A nanobody against a staphylococcal DUF3168 protein

The target is a DUF3168 domain-containing protein from Staphylococcus. The site combines a helical surface, bearing aromatic side chains and a lysine, with a short stretch of strand and nearby loops.

Target sequence: MQSAQFQLFNYIFKQVSALGVPVITMRDYHDDVPYPFVMIQSMTDDEHKATFDSYTGRPSATLHIWGLDDDRGAHDALYMQVHNILSDDIALDGYTLFNAQINTNVSDNDTTEQTLIHTTINVEYDAH

Starting nanobody: QVQLQESGGGLEQPGGSLRLSCATSGVISSIEMVGWYRQAPGKQRELVATFIKYSSPLYADFVEGRFTISRDNAKNTVYLQMNGLRPEDTAVYYCHAFKVNYDSRTAPDYWGQGTQVTVSS

Predicted structure:
């Protein structure tokens, strides 16, 4: 049985990918990944191994949605879809995740060529 | 529709090596996830290693650097090099693909028939 943290990553990757946007697991912003996209960050994002934290018993994830300023409506719609995915109770192998606690921060990032919208979503779940 | 066929399983000694192959009917680079799961008797399938379309490969923690996923895009084939085999690696290994079909708005999983890996205790 894989950890709840590892299973949560796989669940989010599949659910968000099904929305029809690129999903990446690193904070490397390649020119060949089209906007909008979602990046999933974990406690081991730069080491490709899931971090187990049995003390809290609360699996967590941080997601980053990146989009262009010129399509703020599409960015908001994508955010709402991702938020709905994260809000649901999640049935994993040997765990049930519930009581999602979601925190969101939105910022504008200016580059020399364009303004980007960056939404950061942090979620934590209780688990049994 | 993605068809997957595994090969390369067998019996090994602890510390030994095997190389699994998965022939795919689809273009590997267009698939959101393509890689390997395993299932031991009485357990559920668990992810071993997978390519992710826009990212570095993902490995389960139990791999501990012993397995390496690779691919040959020209042959539409994915490989799993398994080194340092342990008795707990004994399982049926399945090739897996997860592909988003934008036209039908579906995102199905596809599975091969599996190949048995047995590591003697």

Every structure and binding effect here comes from computation, not measurement. Numbering runs sequentially along each chain and follows no antibody scheme.

At the start, binder residues L47, L58, I52, M33 and F98 cover the target's helical patch of F6, F9 and F13, while D109 in CDR3 forms a salt bridge with target K14. In CDR2, Y54 lies against target P22, I24 and V33, and S55 hydrogen-bonds to the backbone of target T25. The framework also reaches target Q2 and D93.

Step 1 is R105K, at a CDR3 arginine with no lasting contact to the target. Binding probably persists about unchanged, and the starting design remains the running best. The lysine finds no partner either, so one positive side chain has simply replaced another outside the contact surface.

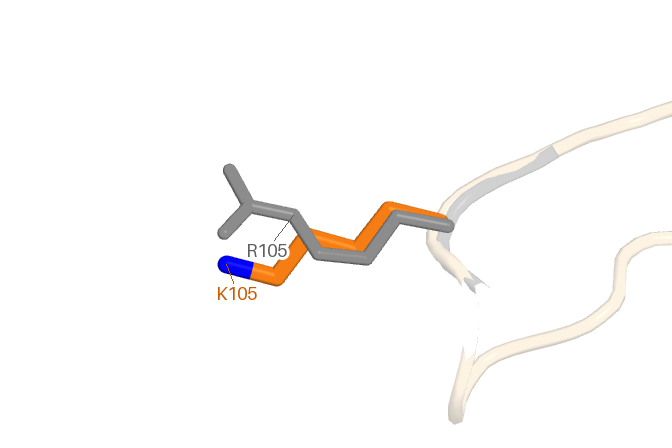
R105K is shown with the old side chain gray and the new one orange; target residues, blue in close-ups, are here too distant to draw. The close-ups each come from a single predicted structure, whose polar contacts are dashed; the text goes by what most predictions agree on, which may be fewer bonds.

Step 2 is F98I in CDR3, where the phenylalanine rests on target F13, K14 and S17. With F98I, the binder likely ranks above the running best, and the substitution is carried forward. Isoleucine keeps F13 and K14 but gives up S17. Binder E32 now reaches F13 and Q44 gains a hydrogen bond to the backbone of target M1, while framework contacts with target Q2 and D93 loosen. The benefit may come from a reseating of the whole nanobody.

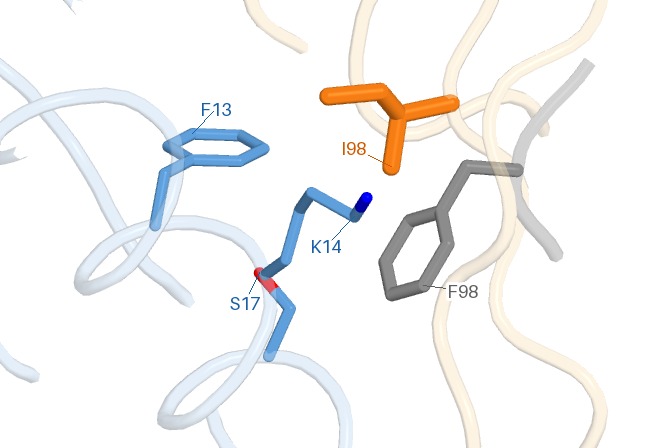
F98I is shown with target F13, K14 and S17.

Step 3, I98M, replaces that isoleucine on target F13 and K14. Taken on its own, it appears to disfavor predicted binding, so I98 stays. Methionine holds only F13, and the new contact from binder E32 and the hydrogen bond to target M1 both disappear. The flexible chain may support this arrangement less well than isoleucine does.

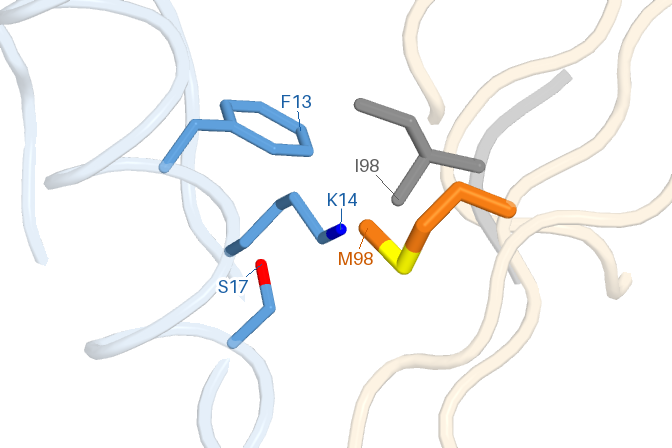
I98M is shown with target F13, K14 and S17.

Step 4 is E32M in CDR1, where the glutamate leans on target F13. The binder with E32M is predicted to underperform the running best and is dropped. Methionine still touches F13, but binder Y54 loses target P34 and binder V100 loses target A18. A greasier side chain beside the ring apparently adds nothing to offset those distant losses.

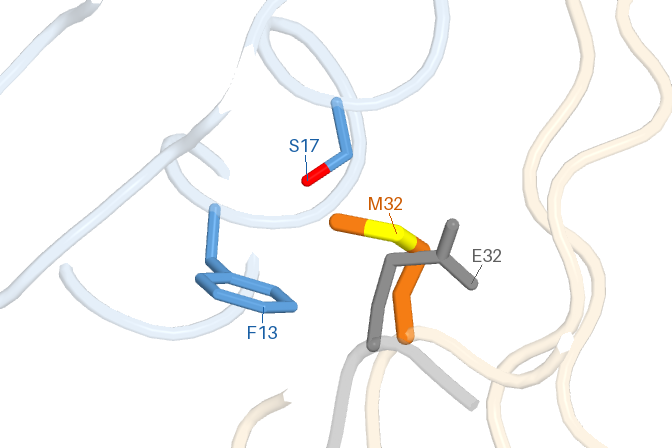
E32M is shown with target F13 and S17.

Step 5, S55Y+D109L, changes the serine bonded to the backbone of target T25 and the aspartate paired with target K14. The variant is expected to lose a great deal of affinity and is discarded. It has no reliable bound structure from which to read contacts. Tyrosine may crowd the strand, and leucine cannot form a salt bridge, but their shares cannot be separated.

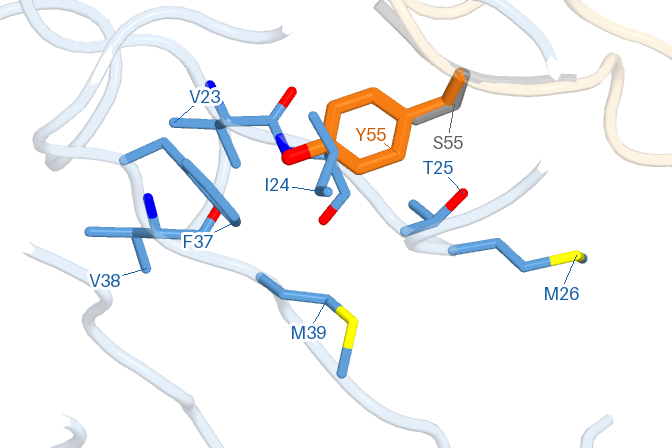
S55Y, laid onto the earlier design's pose, is shown with target V23, I24, T25 and M26.

Step 6 is M33V+T106E. M33 in CDR1 sits on target F13, while T106 in CDR3 only grazes target A18. Predicted affinity falls sharply relative to the running best, which stands. The variant cannot be placed with confidence. Valine may be too short to cover F13, though the added charge could also be responsible.

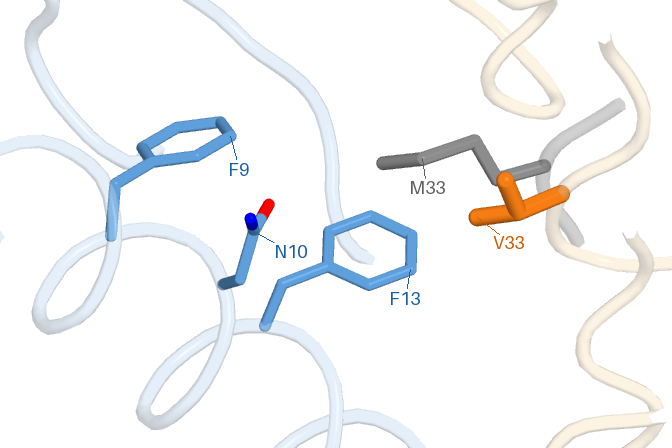
M33V is shown with target F9, N10 and F13.

Step 7 tries R105K on the I98 background, where the arginine just brushes target A18. Binding probably stays much the same, and the substitution is not kept. Lysine brushes A18 in the same way, as suits a position on the rim.

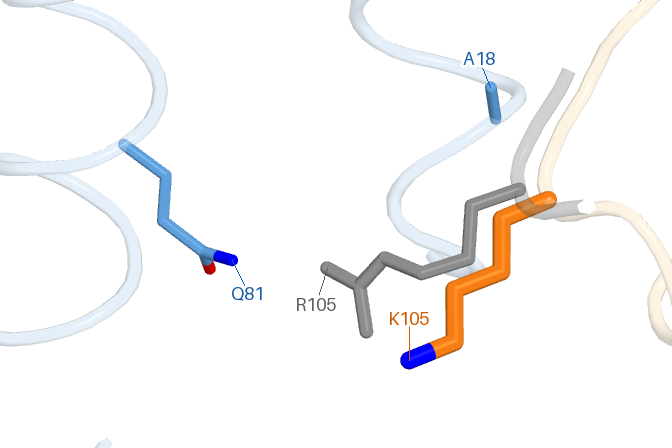
R105K is shown with target A18 and Q81.

Step 8, E32Y+T106N, alters the glutamate on target F13 and the threonine at the edge of target A18. The binder likely ranks far below the running best and is set aside. No dependable pose emerges. Since T106 contributes so little contact, the bulky ring at 32 is the more natural suspect, although the pair does not prove it.

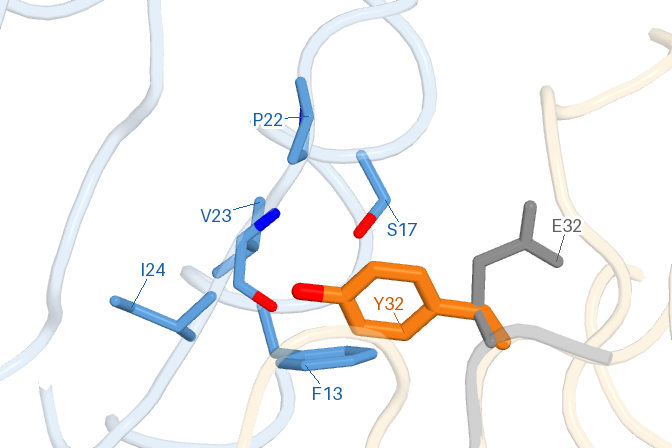
E32Y, laid onto the earlier design's pose, is shown with target F13, S17, P22, V23 and I24.

Step 9 is M33T+L58Y. M33 covers target F13, and L58 in CDR2 now makes only glancing contact with target F9 and F52. Together the substitutions appear to disfavor predicted binding strongly, and neither is kept. The bound position becomes uncertain. This is another failed pair with a short, branched residue at 33, which suggests that methionine's reach matters, but tyrosine at 58 may also fit poorly.

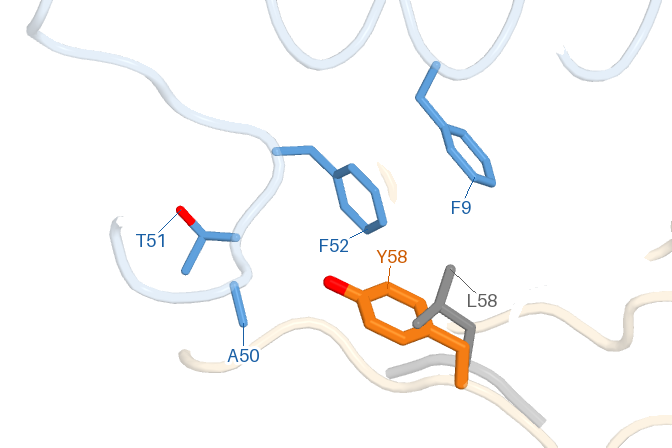
L58Y, laid onto the earlier design's pose, is shown with target F9, A50, T51 and F52.

Step 10, E32Y+S55F, replaces the glutamate against target F13 and the serine bonded to target T25. In the prediction this binder badly underperforms the running best and is dropped. Its placement is again unresolved. Phenylalanine has no hydroxyl to offer the T25 backbone, and either ring could be too large for its position.

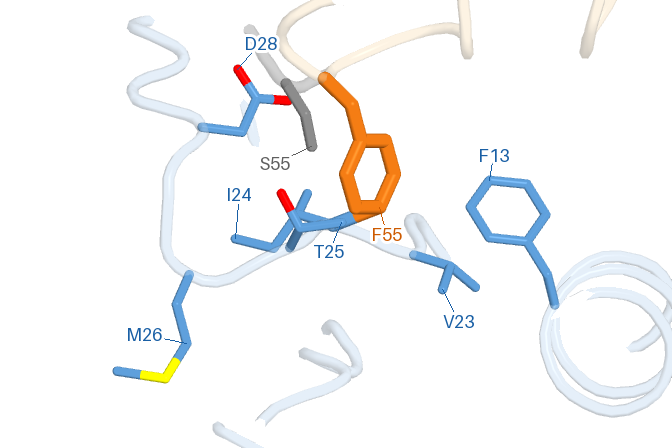
S55F is shown with target F13, V23, I24, T25, M26 and D28.

Step 11 is I52L+Y102K. I52 in CDR2 contacts target F13 and T25, and Y102 in CDR3 skims target G20. The variant gains predicted affinity and becomes the running best. Leucine keeps only F13, lysine has no stable partner, and the hydrogen bond to target M1 and the contact with target P34 are lost. The contacts do not explain the gain, and neither substitution can be credited alone.

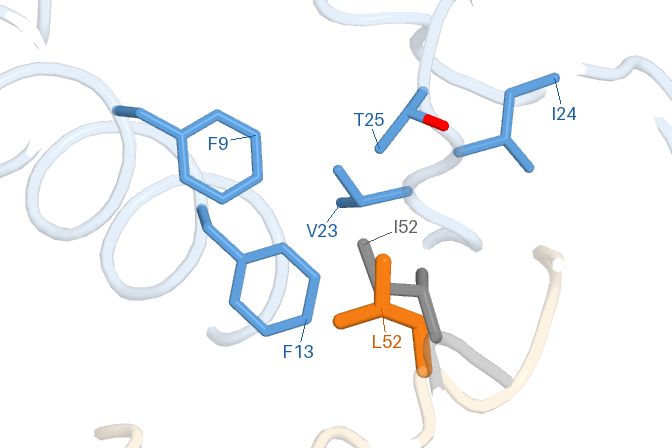
I52L is shown with target F9, F13, V23, I24 and T25.

Step 12, L52F+A107S, changes the new leucine on target F13 and a CDR3 alanine lying against target K14. Computed affinity falls far below that of the running best, so both are rejected. Phenylalanine spreads over target F9, F13 and T25, and binder Y37 reaches target F6. However, binder L58 loses F9, Y54 loses target I24, and the serine scarcely meets K14. The larger ring may gain its contacts by displacing its neighbors, and the serine may add a cost of its own.

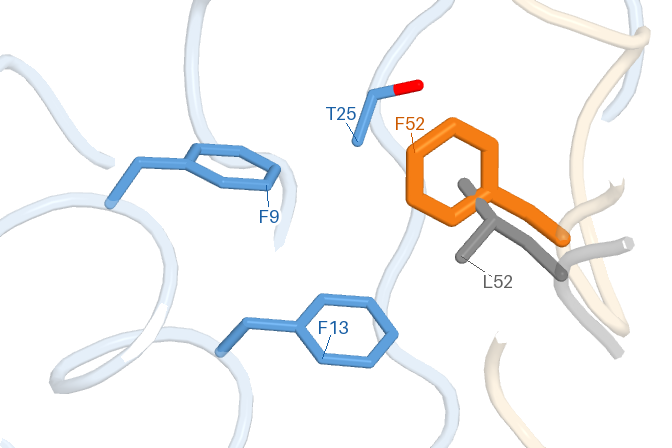
L52F is shown with target F9, F13 and T25.

Step 13 returns to R105K, with the arginine now at the fringe of target A18 and Q81. Binding is probably about unchanged, and arginine stays. Lysine retains a faint contact with A18, so the two basic residues again look interchangeable.

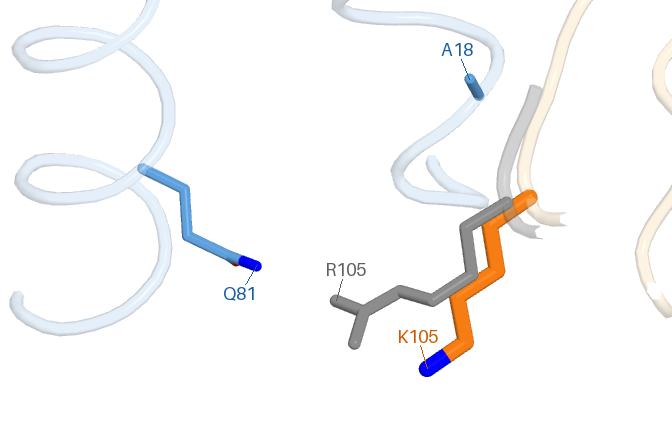
R105K is shown beside target A18 and Q81.

Step 14 is Y54E+D109L. The tyrosine lies across target P22, I24 and V33, and the aspartate pairs with target K14. The binder likely ranks far below the running best and is discarded. There is no trustworthy pose, but both changes look mismatched: a charge is offered to a hydrophobic patch, and a hydrocarbon to a lysine.

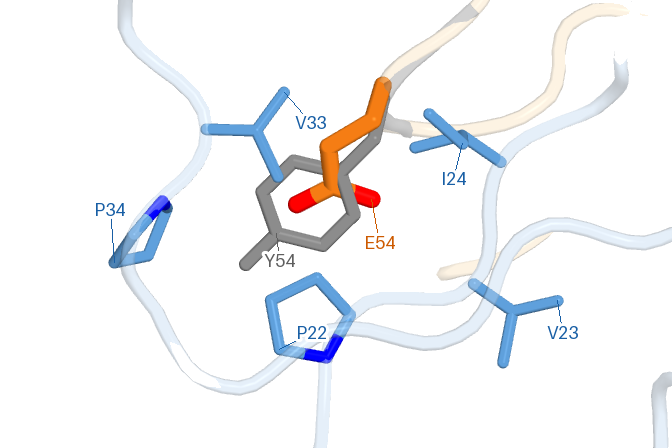
Y54E, laid onto the earlier design's pose, is shown with target P22, V23, I24, V33 and P34.

Step 15 is L52T+S56A, both in CDR2. L52 rests on target F13, and S56 hydrogen-bonds to target D28 through both backbone and side chain. The pair appears strongly unfavorable for modelled binding and is not kept. Threonine still touches F13, but alanine only grazes target M26 and D28, and binder L58 loses target F9. Losing the bonds to D28 is a plausible cause, perhaps compounded by a smaller, more polar residue on F13.

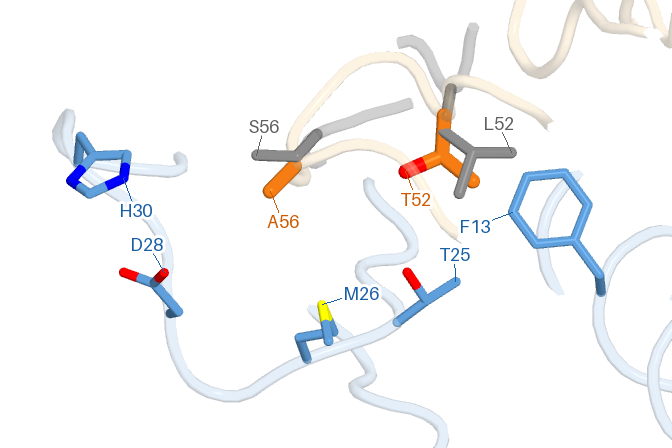
L52T+S56A is shown with target F13, T25, M26, D28 and H30.

Step 16, E32A+R105G, trims the glutamate on target F13 and the arginine bordering target A18 and Q81. The variant is predicted to lose much of its affinity, leaving the running best in place. Alanine still meets F13, glycine stays near A18, and binder V100 loses A18. These small changes hardly account for so large a drop; the removed charges or a more flexible CDR3 may contribute.

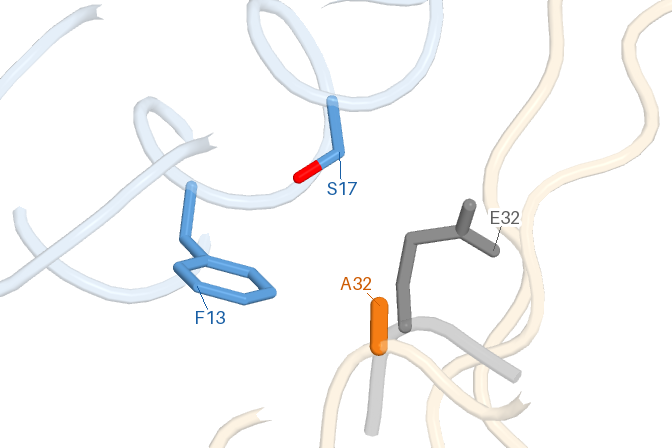
E32A is shown with target F13 and S17.

Step 17 is T106S, at the threonine that lightly touches target A18. Predicted affinity stays about level with the running best, and threonine is retained. Serine makes the same marginal contact, so the methyl group seems to matter little.

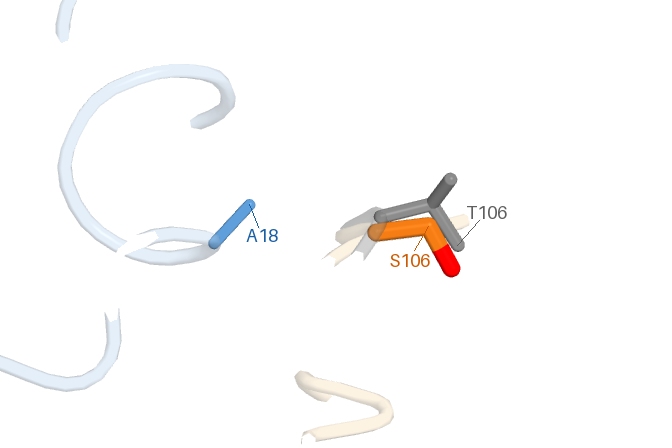
T106S is shown with target A18.

Step 18 is I31L+I98Y. I31 in CDR1 has no persistent target contact, and I98 now rests on target K14 alone. Binding probably improves, and both substitutions are carried forward. L31 stays off the target, while Y98 lies against K14 and hydrogen-bonds to its backbone. Binder M33 also reaches K14, and the framework regains packing against target Q2 and D93, while binder E32, Q44 and Y54 release target F13, M1 and V33, respectively. The new hydrogen bond is an attractive explanation, though an indirect effect of L31 cannot be excluded.

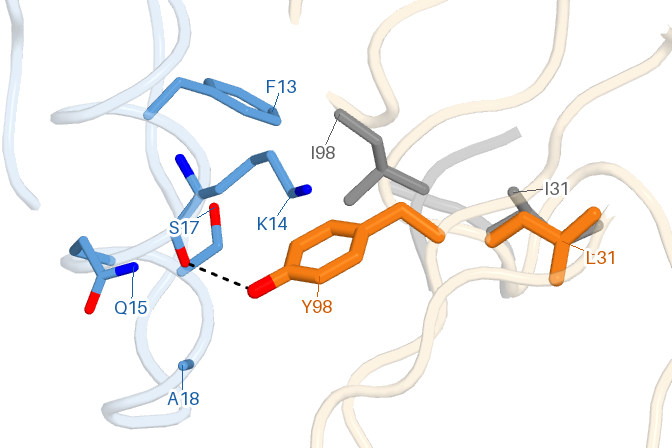
I31L+I98Y is shown with target F13, K14, Q15, S17 and A18.

The best design overall is therefore I31L+I52L+F98Y+Y102K relative to the start. It is predicted to bind far better than the starting nanobody, with a confidently modelled interface.

Final sequence: QVQLQESGGGLEQPGGSLRLSCATSGVISSLEMVGWYRQAPGKQRELVATFLKYSSPLYADFVEGRFTISRDNAKNTVYLQMNGLRPEDTAVYYCHAYKVNKDSRTAPDYWGQGTQVTVSS

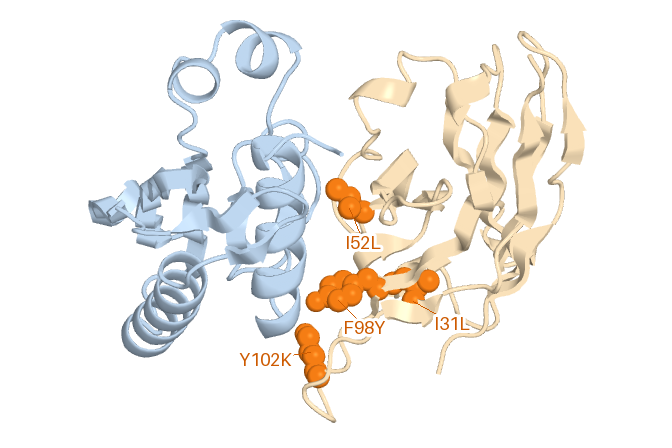
The final complex is shown with the target pale blue, the binder pale orange and the side chains that differ from the start as orange spheres.

The predictions favor a binder that covers target F6, F9 and F13 with medium-sized hydrophobic side chains, here M33, L47, L52 and L58, and lays Y54 over target P22 and I24. Polar anchors surround that core: small hydroxyl residues at 55 and 56 for the target's T25 backbone and D28, and an acidic residue at 109 for target K14. At 98, isoleucine is favored over phenylalanine and methionine, and tyrosine, accompanied by L31, does better still. In the final model, binder V100 and A107 cover target A18, and K102 bonds to the backbone of target G20.

Conservative changes at binder 105 and 106 look neutral, whereas every variant replacing E32 fares worse. The predictions also argue against short branched residues at 33, rings at 52 or 55, a negative charge at 54, and removing the partners of target D28 or K14. Those warnings come from paired substitutions, so each is less certain on its own, but together they favor keeping the hydrophobic cover compact and its polar anchors intact.